Client: My starting design is an antibody Fv against a DUF6894 domain-containing protein from Mesorhizobium.

Target: MALYYFDVRDNDRLFPDDEGTRLAGGLNAARAEAFAALADYVREIAPPDRRCCLAIEVRDEHSQPILKATMTFEFELIGRQI

Starting design: VH: QVQLQESGPGLVKPSETLSLTCTVSGFSVGGYSGHWVRQAPGKGLEWLGVILRNGRTVYNTPFTSRLTISVDTSKNQFSLKLSSVTAADTAVYYCARSKFAALDHWGQGTLVTVSS VL: EIVLTQSPDFQSVTPKEKVTITCRASQSVLFLLHWYQQKPDQSPKLLIKHVFILESGIPSRFSGSGSGTDFTLTINSLEAEDAATYYCQQSFSYPWTFGQGTKLEIK

Here is the predicted structure of the unmutated complex.
Amino acid sequence: MALYYFDVRDNDRLFPDDEGTRLAGGLNAARAEAFAALADYVREIAPPDRRCCLAIEVRDEHSQPILKATMTFEFELIGRQI
Amino acid sequence: QVQLQESGPGLVKPSETLSLTCTVSGFSVGGYSGHWVRQAPGKGLEWLGVILRNGRTVYNTPFTSRLTISVDTSKNQFSLKLSSVTAADTAVYYCARSKFAALDHWGQGTLVTVSS
Amino acid sequence: EIVLTQSPDFQSVTPKEKVTITCRASQSVLFLLHWYQQKPDQSPKLLIKHVFILESGIPSRFSGSGSGTDFTLTINSLEAEDAATYYCQQSFSYPWTFGQGTKLEIK
Repeated sequence: MALYYFDVRDNDRLFPDDEGTRLAGGLNAARAEAFAALADYVREIAPPDRRCCLAIEVRDEHSQPILKATMTFEFELIGRQI
Repeated sequence: QVQLQESGPGLVKPSETLSLTCTVSGFSVGGYSGHWVRQAPGKGLEWLGVILRNGRTVYNTPFTSRLTISVDTSKNQFSLKLSSVTAADTAVYYCARSKFAALDHWGQGTLVTVSS
Repeated sequence: EIVLTQSPDFQSVTPKEKVTITCRASQSVLFLLHWYQQKPDQSPKLLIKHVFILESGIPSRFSGSGSGTDFTLTINSLEAEDAATYYCQQSFSYPWTFGQGTKLEIK
């Protein structure tokens, strides 16, 4: 078991994870958890007007960055606006 | 310590509204999604719905017309109201939180009996 | 709605044996599949999240595997305290759903 922190980055804003999560399975488990966190978080944001970048930035228990899972979403109006 | 505790009447008359409150401690109710799950005696688990961190709700299809889930951040609570109950709504009701889409902490459950 | 079908519904098991419980989803749930243990008169307890990640405080004799539609919970040397009902649960799409449960009893 090791402790990891899953910070949320919403474009330029960072929301630190204060609770942290203990995971068995090392980096492979951290990767799967970051994916699940990203998928979970995307359901709760409002649709962006043009583009958003949502990321889960994972730190180990010594606050060292070890991985980043990024989703870029673009919303673009096409055709006539009627 | 993360804890959730259900409270409310254990007996509800048919056609009335079942009302339960989940009081949480060790985390802020606004920081996690809150779920309600029930279990009829001798039966399996049934997911009822969720209130998301942004305040939006999603309800299981059979309950969309009868179920309301709400949150009170000042009391660190979220609540369930199920209207027009029948004997089929007799169950143990659990509140739970989700973290990264897994139900990691559950209340102890409270039995609600629907009977005249 | 995604249906989860567990097998077996019931199993009577001798201590120290290996136990395997399966969960089949009616469509892919990717890695968003979890296992819960429920002992009589208790709340469900999260055992394994995201297919294979063991929850803190859960003994290492529990493990999970699978992906997509087919998932397995394994207990590698059953202990008497493992007598319980086990549920799989998907969180890939709303409504969230549980399998019907698998009850394990000790011989």

How does it sit?

Consultant: It lies along a target helix. Light Leu32, Phe52 and Ile53 cover a patch of alanines, while light Lys49 and His50 engage target Glu33. Heavy Phe100 rests against target Phe6, Glu33 and Ala37. Heavy CDR2 gathers around target Glu44, and heavy Tyr32, Arg97 and Lys99 meet Glu19 in a target loop.

Numbering is sequential along each chain. All structures and outcomes here are computed, not measured. Each mutant is compared with the template, meaning the best design so far.

Client: What does heavy p.Arg56Gln/light p.Leu32Tyr do?

Consultant: Predicted binding is far weaker. In the template, heavy Arg56 only grazes target Arg43, and light Leu32 lies against target Ala36. The mutant cannot be placed reliably. Tyrosine may crowd the helix, but the two substitutions cannot be judged separately.

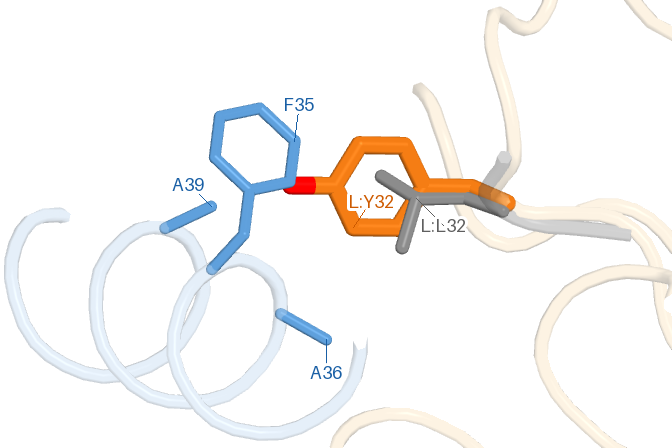
Light p.Leu32Tyr overlaid on the template's pose near target Phe35, Ala36 and Ala39, with the old side chain gray, the new one orange and target residues blue. In every panel, a dashed line is a polar contact in that particular model; only those that persist from model to model count as bonds in the text.

Client: And heavy p.Asn54Lys, in CDR2?

Consultant: It is predicted to be harmless, with no gain, so the template stays. Asparagine hydrogen-bonds to the backbone of target Glu44, whereas lysine merely brushes target Asp10 and Glu44. That bond seems dispensable.

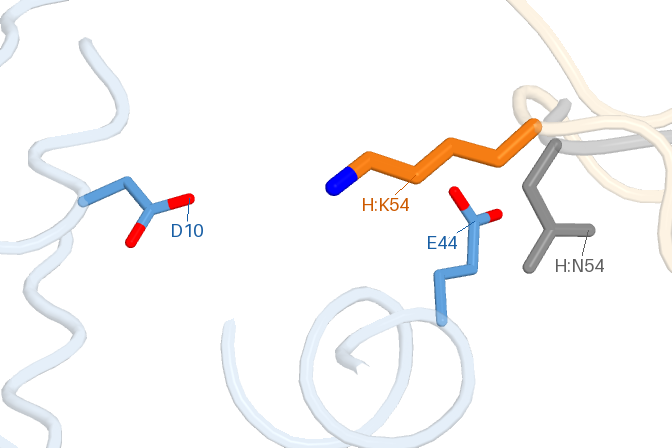
Heavy p.Asn54Lys beside target Asp10 and Glu44.

Client: How about light p.Ile53Leu/p.Ser91Lys?

Consultant: The pair is computed to be very unfavorable. Light Ile53, in CDR2, normally touches target Ala29, and light Ser91, in CDR3, just reaches target Arg43. No dependable complex emerges for the mutant. Lysine near arginine could cause repulsion, though that is only an inference.

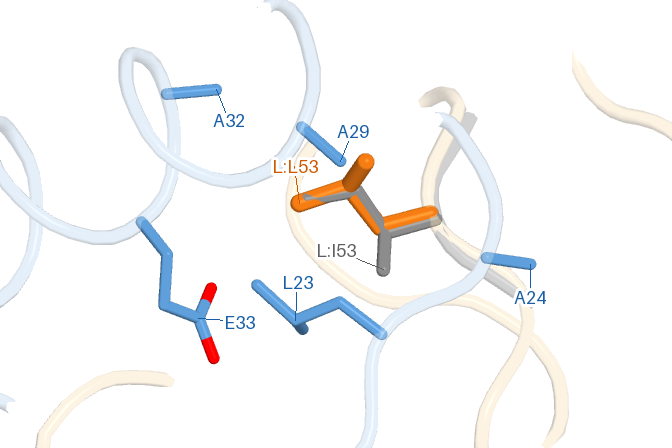
Light p.Ile53Leu overlaid on the template's pose near target Ala29, Ala32 and Glu33.

Client: What happens with heavy p.Tyr32Arg/light p.Ile53Arg?

Consultant: Predicted binding is much weaker. Heavy Tyr32, in CDR1, supplies a hydrogen bond to target Glu19, and light Ile53 a nonpolar contact with target Ala29. With arginines there, the model finds no convincing arrangement, despite the acidic target residues nearby.

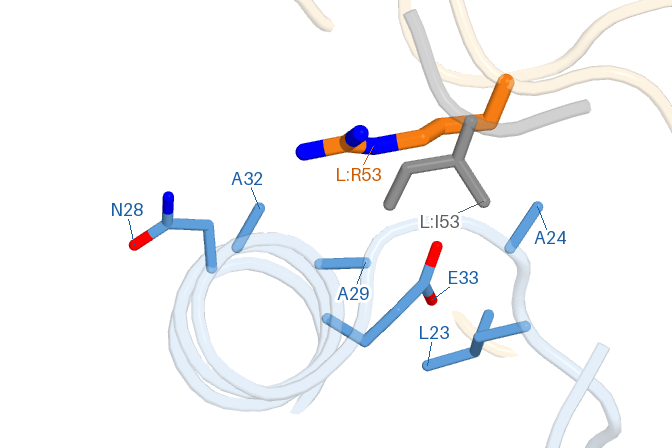
Light p.Ile53Arg with target residues including Asn28, Ala29 and Glu33.

Client: And light p.Ile53Arg alone?

Consultant: It is predicted to be harmful, though less so than the pair. Arginine trades the packing against target Ala29 for a salt bridge to target Glu33. Heavy Phe100 gains target Thr21, but it and light Lys49 stop packing against Glu33, and heavy Tyr32 loses its hydrogen bond. A new salt bridge apparently need not repay what it disturbs. The comparison also suggests that heavy p.Tyr32Arg adds to the pair's damage.

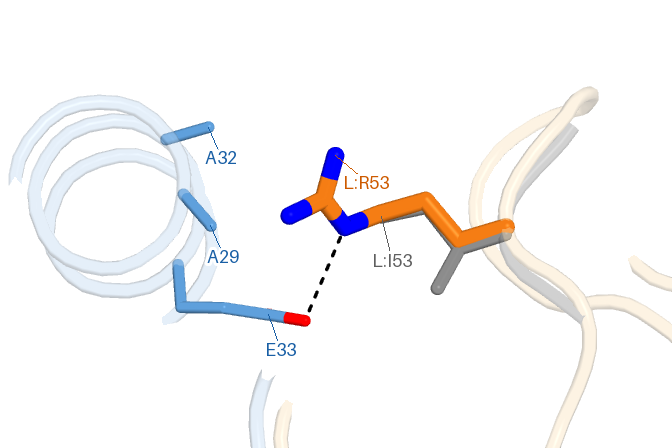
Light p.Ile53Arg near target Ala29, Ala32 and Glu33, with the template overlaid on the mutant's pose.

Client: What about light p.Phe31Leu, in CDR1?

Consultant: Predicted binding is stronger, and this becomes the template. Phenylalanine has no consistent partner, while leucine settles against target Ala32 and Phe35. The smaller, more flexible side chain probably fits this nonpolar surface better. Heavy Phe100 also reaches target Ala36, and heavy Asp104 is no longer close to the like charge of target Glu19, although light Lys49 loses its packing against target Glu33.

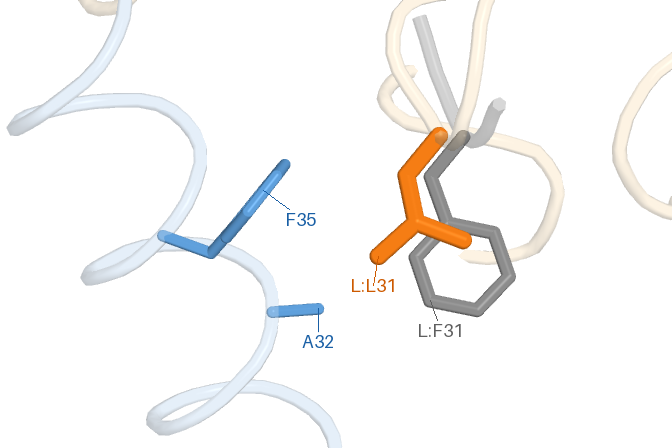
Light p.Phe31Leu beside target Ala32 and Phe35.

Client: How does heavy p.Ala101Val, in CDR3, fare?

Consultant: It is computed to be strongly unfavorable. Alanine sits against target Asp40, and with valine the binder has no trustworthy placement. Valine branches right next to the backbone, which may put bulk where the helix leaves little room.

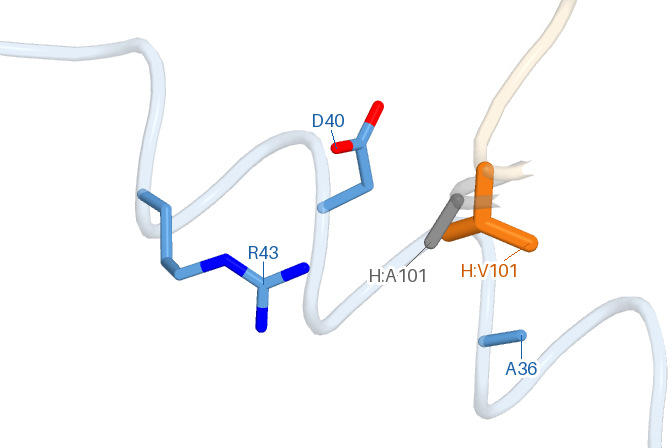
Heavy p.Ala101Val with target Ala36, Asp40 and Arg43.

Client: And light p.Leu31Tyr/p.Phe52Tyr?

Consultant: Together they are predicted to be very harmful. Light Leu31 contacts target Ala32 and Phe35, and light Phe52 covers target Asn28, Ala29 and Ala32. Neither tyrosine holds a stable contact. Heavy Phe100 also loses target Ala36, and heavy Asp104 again nears target Glu19. This largely nonpolar patch may accommodate hydroxyls or extra bulk poorly.

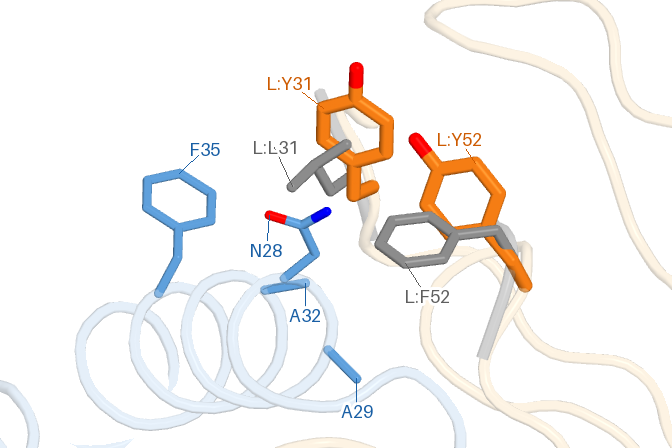
Light p.Leu31Tyr/p.Phe52Tyr with target Asn28, Ala29, Ala32 and Phe35.

Client: What of heavy p.Ala101Asn/light p.His50Asn?

Consultant: Predicted binding is far weaker. Heavy Asn101 exchanges packing against target Asp40 for hydrogen bonds to target Arg43 and the Ala36 backbone. Light Asn50 keeps histidine's bond to target Glu33 but loses target Ala36, as does heavy Phe100. Heavy Ser33 drops its bond to target Glu44, while heavy Lys99 gains a salt bridge to target Asp17. The added polar contacts seem a poor trade for the helix packing, whichever substitution is responsible.

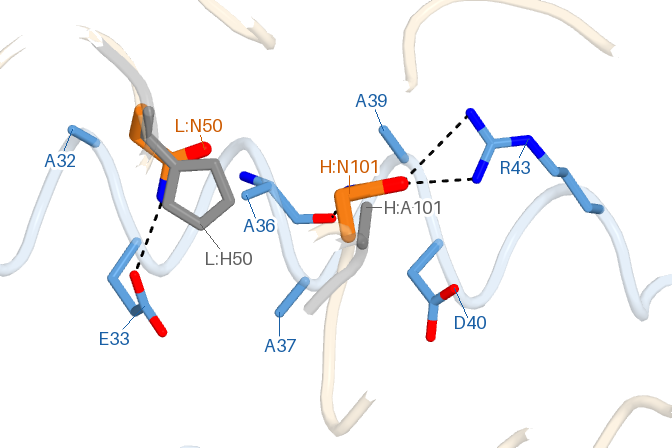
Heavy p.Ala101Asn/light p.His50Asn near target Glu33, Ala36, Asp40 and Arg43.

Client: What does heavy p.Phe100His do?

Consultant: It is computed to be favorable and joins the template. This CDR3 histidine keeps phenylalanine's contacts with target Phe6, Glu33, Ala36 and Ala37 and adds a hydrogen bond to Glu33. A polar ring plausibly suits a site that is partly greasy and partly acidic. The heavy Ala101 backbone also bonds to target Asp40, and light His50 packs against target Glu33, although heavy Asp104 is back near target Glu19.

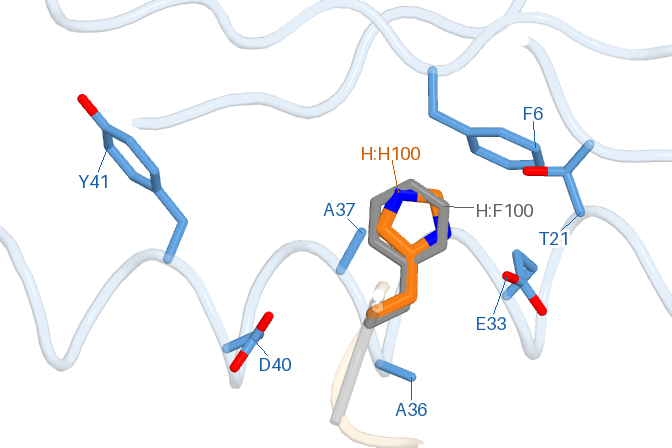
Heavy p.Phe100His among target Phe6, Glu33, Ala36 and Ala37.

Client: And heavy p.Leu52Arg/p.Asn54Ser?

Consultant: Predicted binding is about the same, so neither is kept. Heavy Leu52 simply leans on target Glu44. Arginine forms salt bridges with target Asp40 and Glu44, but also approaches the positive target Arg43. Serine, like asparagine, hydrogen-bonds to Glu44. Heavy Arg53 loses its salt bridge and heavy Ala101 its backbone bond, so gains and losses may cancel.

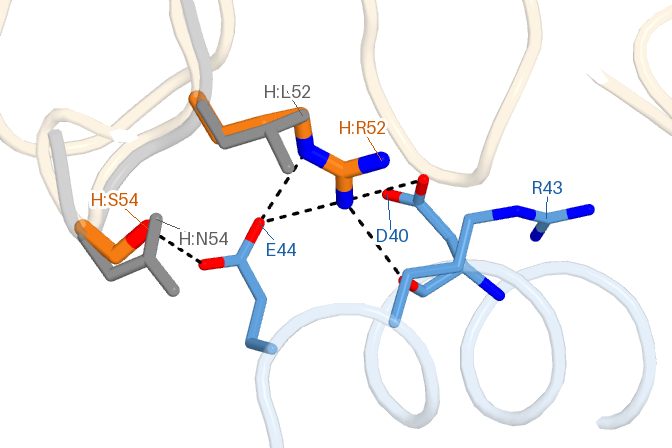
Heavy p.Leu52Arg/p.Asn54Ser with target Asp40, Arg43 and Glu44.

Client: How about light p.Ile53Val?

Consultant: This is predicted to be harmless, and the template stands. Valine preserves the contact with target Ala29, and the heavy His100 backbone picks up a bond to target Asp40. A shorter nonpolar side chain appears sufficient.

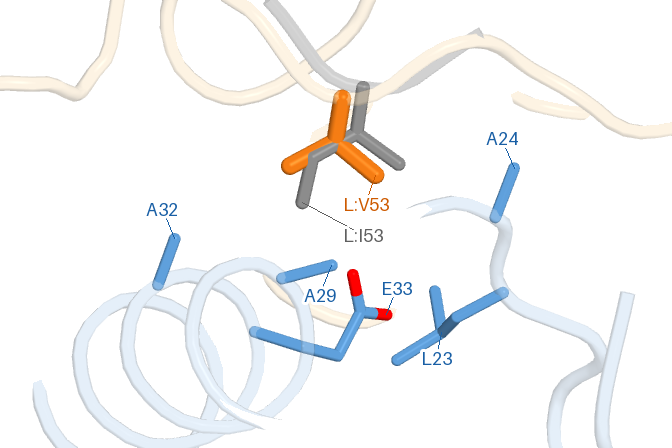
Light p.Ile53Val near target Leu23, Ala29 and Glu33.

Client: And heavy p.Arg53Lys?

Consultant: It is computed to be neutral and is not carried forward. Arginine lies against target Tyr41 and Glu44 and forms a salt bridge with the latter. Lysine retains only Glu44, through packing and a bond from its own backbone, so that salt bridge looks optional.

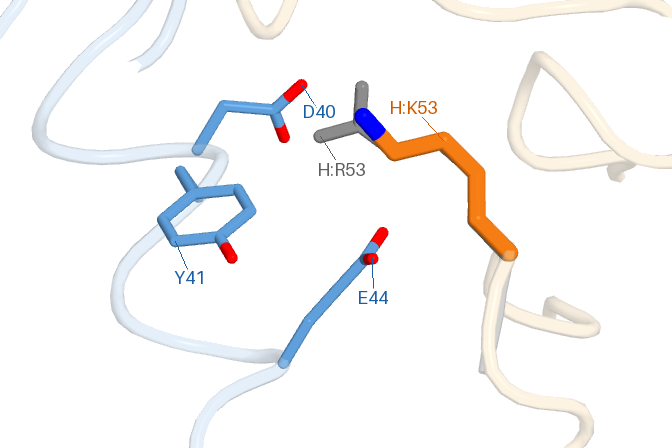
Heavy p.Arg53Lys beside target Asp40, Tyr41 and Glu44.

Client: What happens with heavy p.Ala101Tyr?

Consultant: Predicted binding is much weaker. Alanine offers target Asp40 both packing and a backbone hydrogen bond, whereas tyrosine leaves the binder's position unresolved. A large, rigid ring is probably hard to fit against the helix.

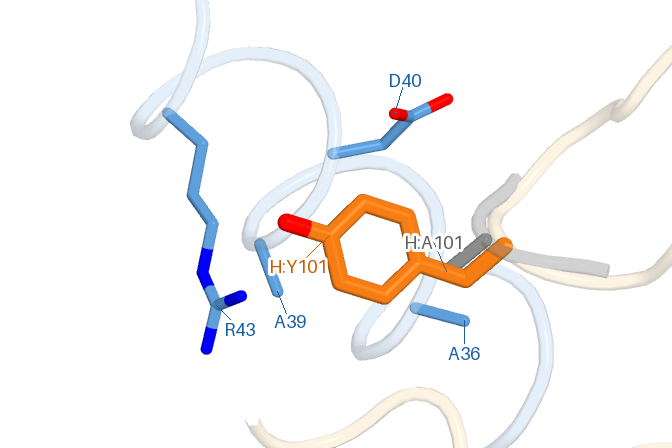
Heavy p.Ala101Tyr with target Ala36, Ala39, Asp40 and Arg43.

Client: And heavy p.Asn54Pro?

Consultant: Proline is predicted to be harmless, without displacing the template. It still touches target Glu44 but gives up asparagine's hydrogen bond, while the heavy His100 backbone gains one to target Asp40. As with lysine and serine, this position seems tolerant.

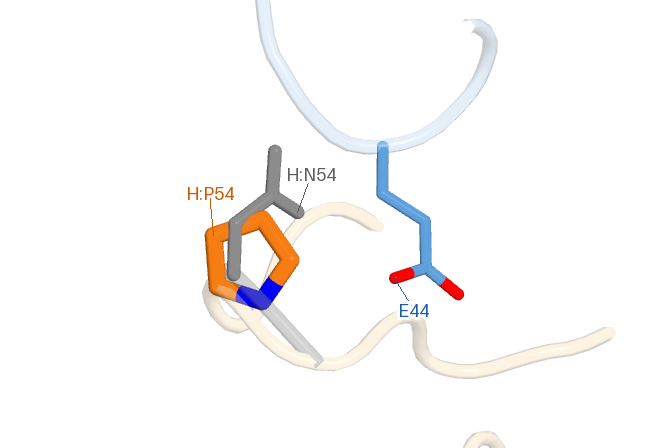
Heavy p.Asn54Pro beside target Glu44.

Client: What about heavy p.Arg97Tyr/light p.His50Asp?

Consultant: That combination is computed to be highly unfavorable. In heavy CDR3, tyrosine loses arginine's salt bridge to target Glu19 and finds no lasting partner. Light Asp50 replaces histidine's hydrogen bond and packing with a negative charge beside target Glu33. Light Leu31 also loses target Ala32. Both substitutions plausibly worsen the match to an acidic surface, despite a new salt bridge from heavy Lys99 to target Asp17.

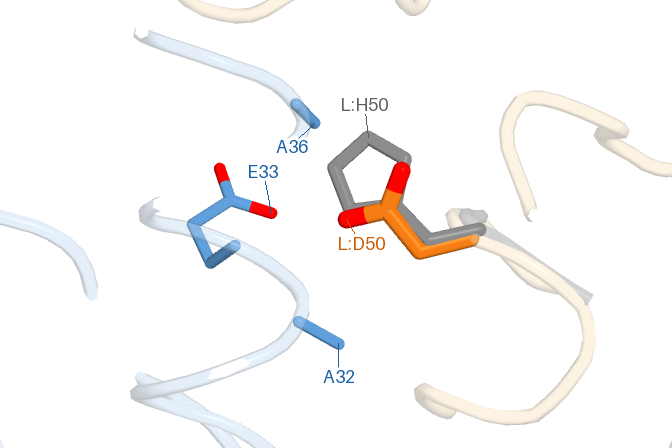
Light p.His50Asp with target Ala32, Glu33 and Ala36.

Client: How does light p.Ser91Gly fare?

Consultant: Predicted binding is essentially unchanged, and serine stays. In the current template this position bonds to target Arg43 through its backbone, which glycine can do equally well.

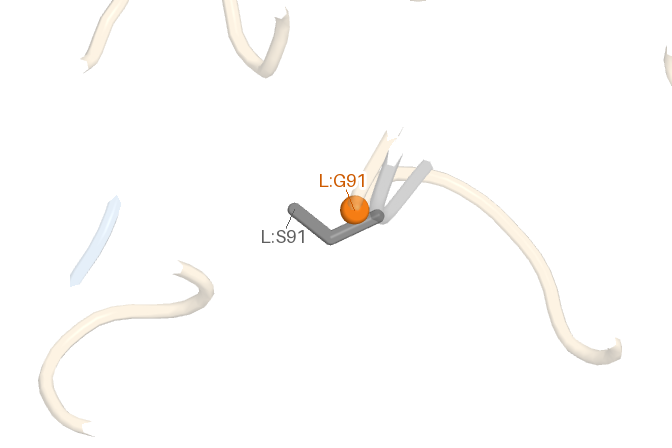
Light p.Ser91Gly, with no target residue near enough to draw.

Client: And heavy p.Ala101Leu/light p.Val51Glu?

Consultant: The pair is predicted to be helpful and becomes the template. Heavy Leu101 extends alanine's packing from target Asp40 to Ala39 and Arg43 as well, and the backbone bond to Asp40 now comes from heavy His100. Leucine branches farther out than valine and is more flexible than tyrosine, which may let it lie along the helix. Light position 51 has no regular target contact before or after. Leucine is thus the likelier contributor, but no mutant isolates it.

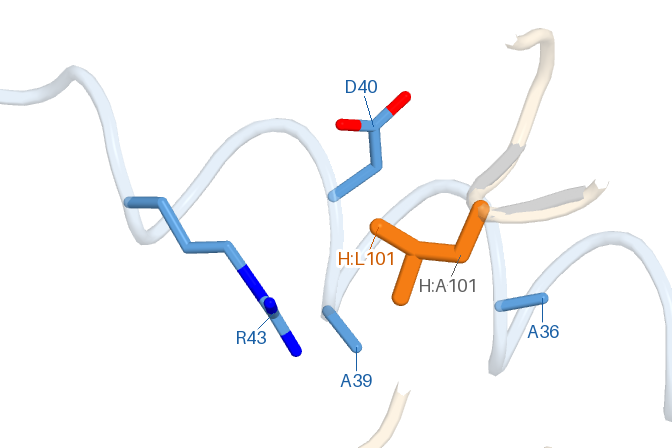
Heavy p.Ala101Leu with target Ala36, Ala39, Asp40 and Arg43.

Client: Which design ranks highest overall?

Consultant: The one carrying heavy p.Phe100His/p.Ala101Leu and light p.Phe31Leu/p.Val51Glu. Its predicted binding is far stronger than the starting design's, and its interface is modelled with confidence.

Final design: VH: QVQLQESGPGLVKPSETLSLTCTVSGFSVGGYSGHWVRQAPGKGLEWLGVILRNGRTVYNTPFTSRLTISVDTSKNQFSLKLSSVTAADTAVYYCARSKHLALDHWGQGTLVTVSS VL: EIVLTQSPDFQSVTPKEKVTITCRASQSVLLLLHWYQQKPDQSPKLLIKHEFILESGIPSRFSGSGSGTDFTLTINSLEAEDAATYYCQQSFSYPWTFGQGTKLEIK

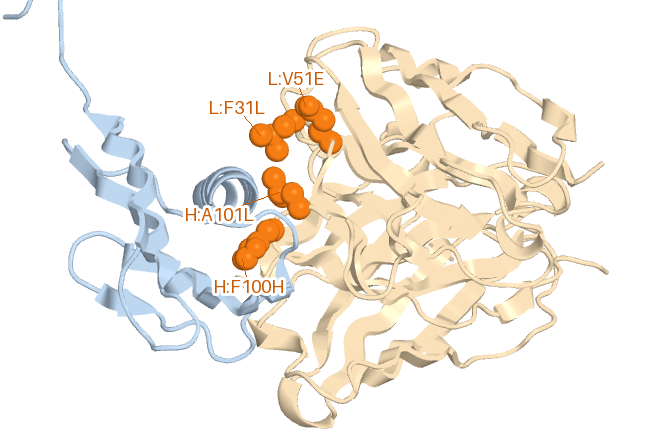
The whole final complex, with the target pale blue, the binder pale orange and side chains that differ from the start as orange spheres.

Client: So what does this target want from a binder?

Consultant: The predictions favor well-fitted nonpolar side chains along its alanine-rich helix: leucine at light 31, isoleucine or valine at light 53, and the retained light Leu32 and Phe52. At heavy 100 they favor histidine, which both packs and hydrogen-bonds. At heavy 101 shape seems to matter more than size, with alanine accepted and leucine present in the best design.

Around that core they favor hydrogen-bond donors and positive charges facing the acids: light Lys49 and His50 at target Glu33, and heavy Tyr32, Arg97 and Lys99 at target Glu19. That evidence comes from contacts and paired substitutions, so it is less direct. Heavy positions 52 to 54, around target Glu44, are more forgiving.

The predictions disfavor valine or tyrosine at heavy 101 and arginine at light 53. With less certainty about individual substitutions, they also argue against tyrosines on the nonpolar patch, an acid facing target Glu33 and lysine at light 91. An extra polar contact appears most useful when it preserves the packing already there.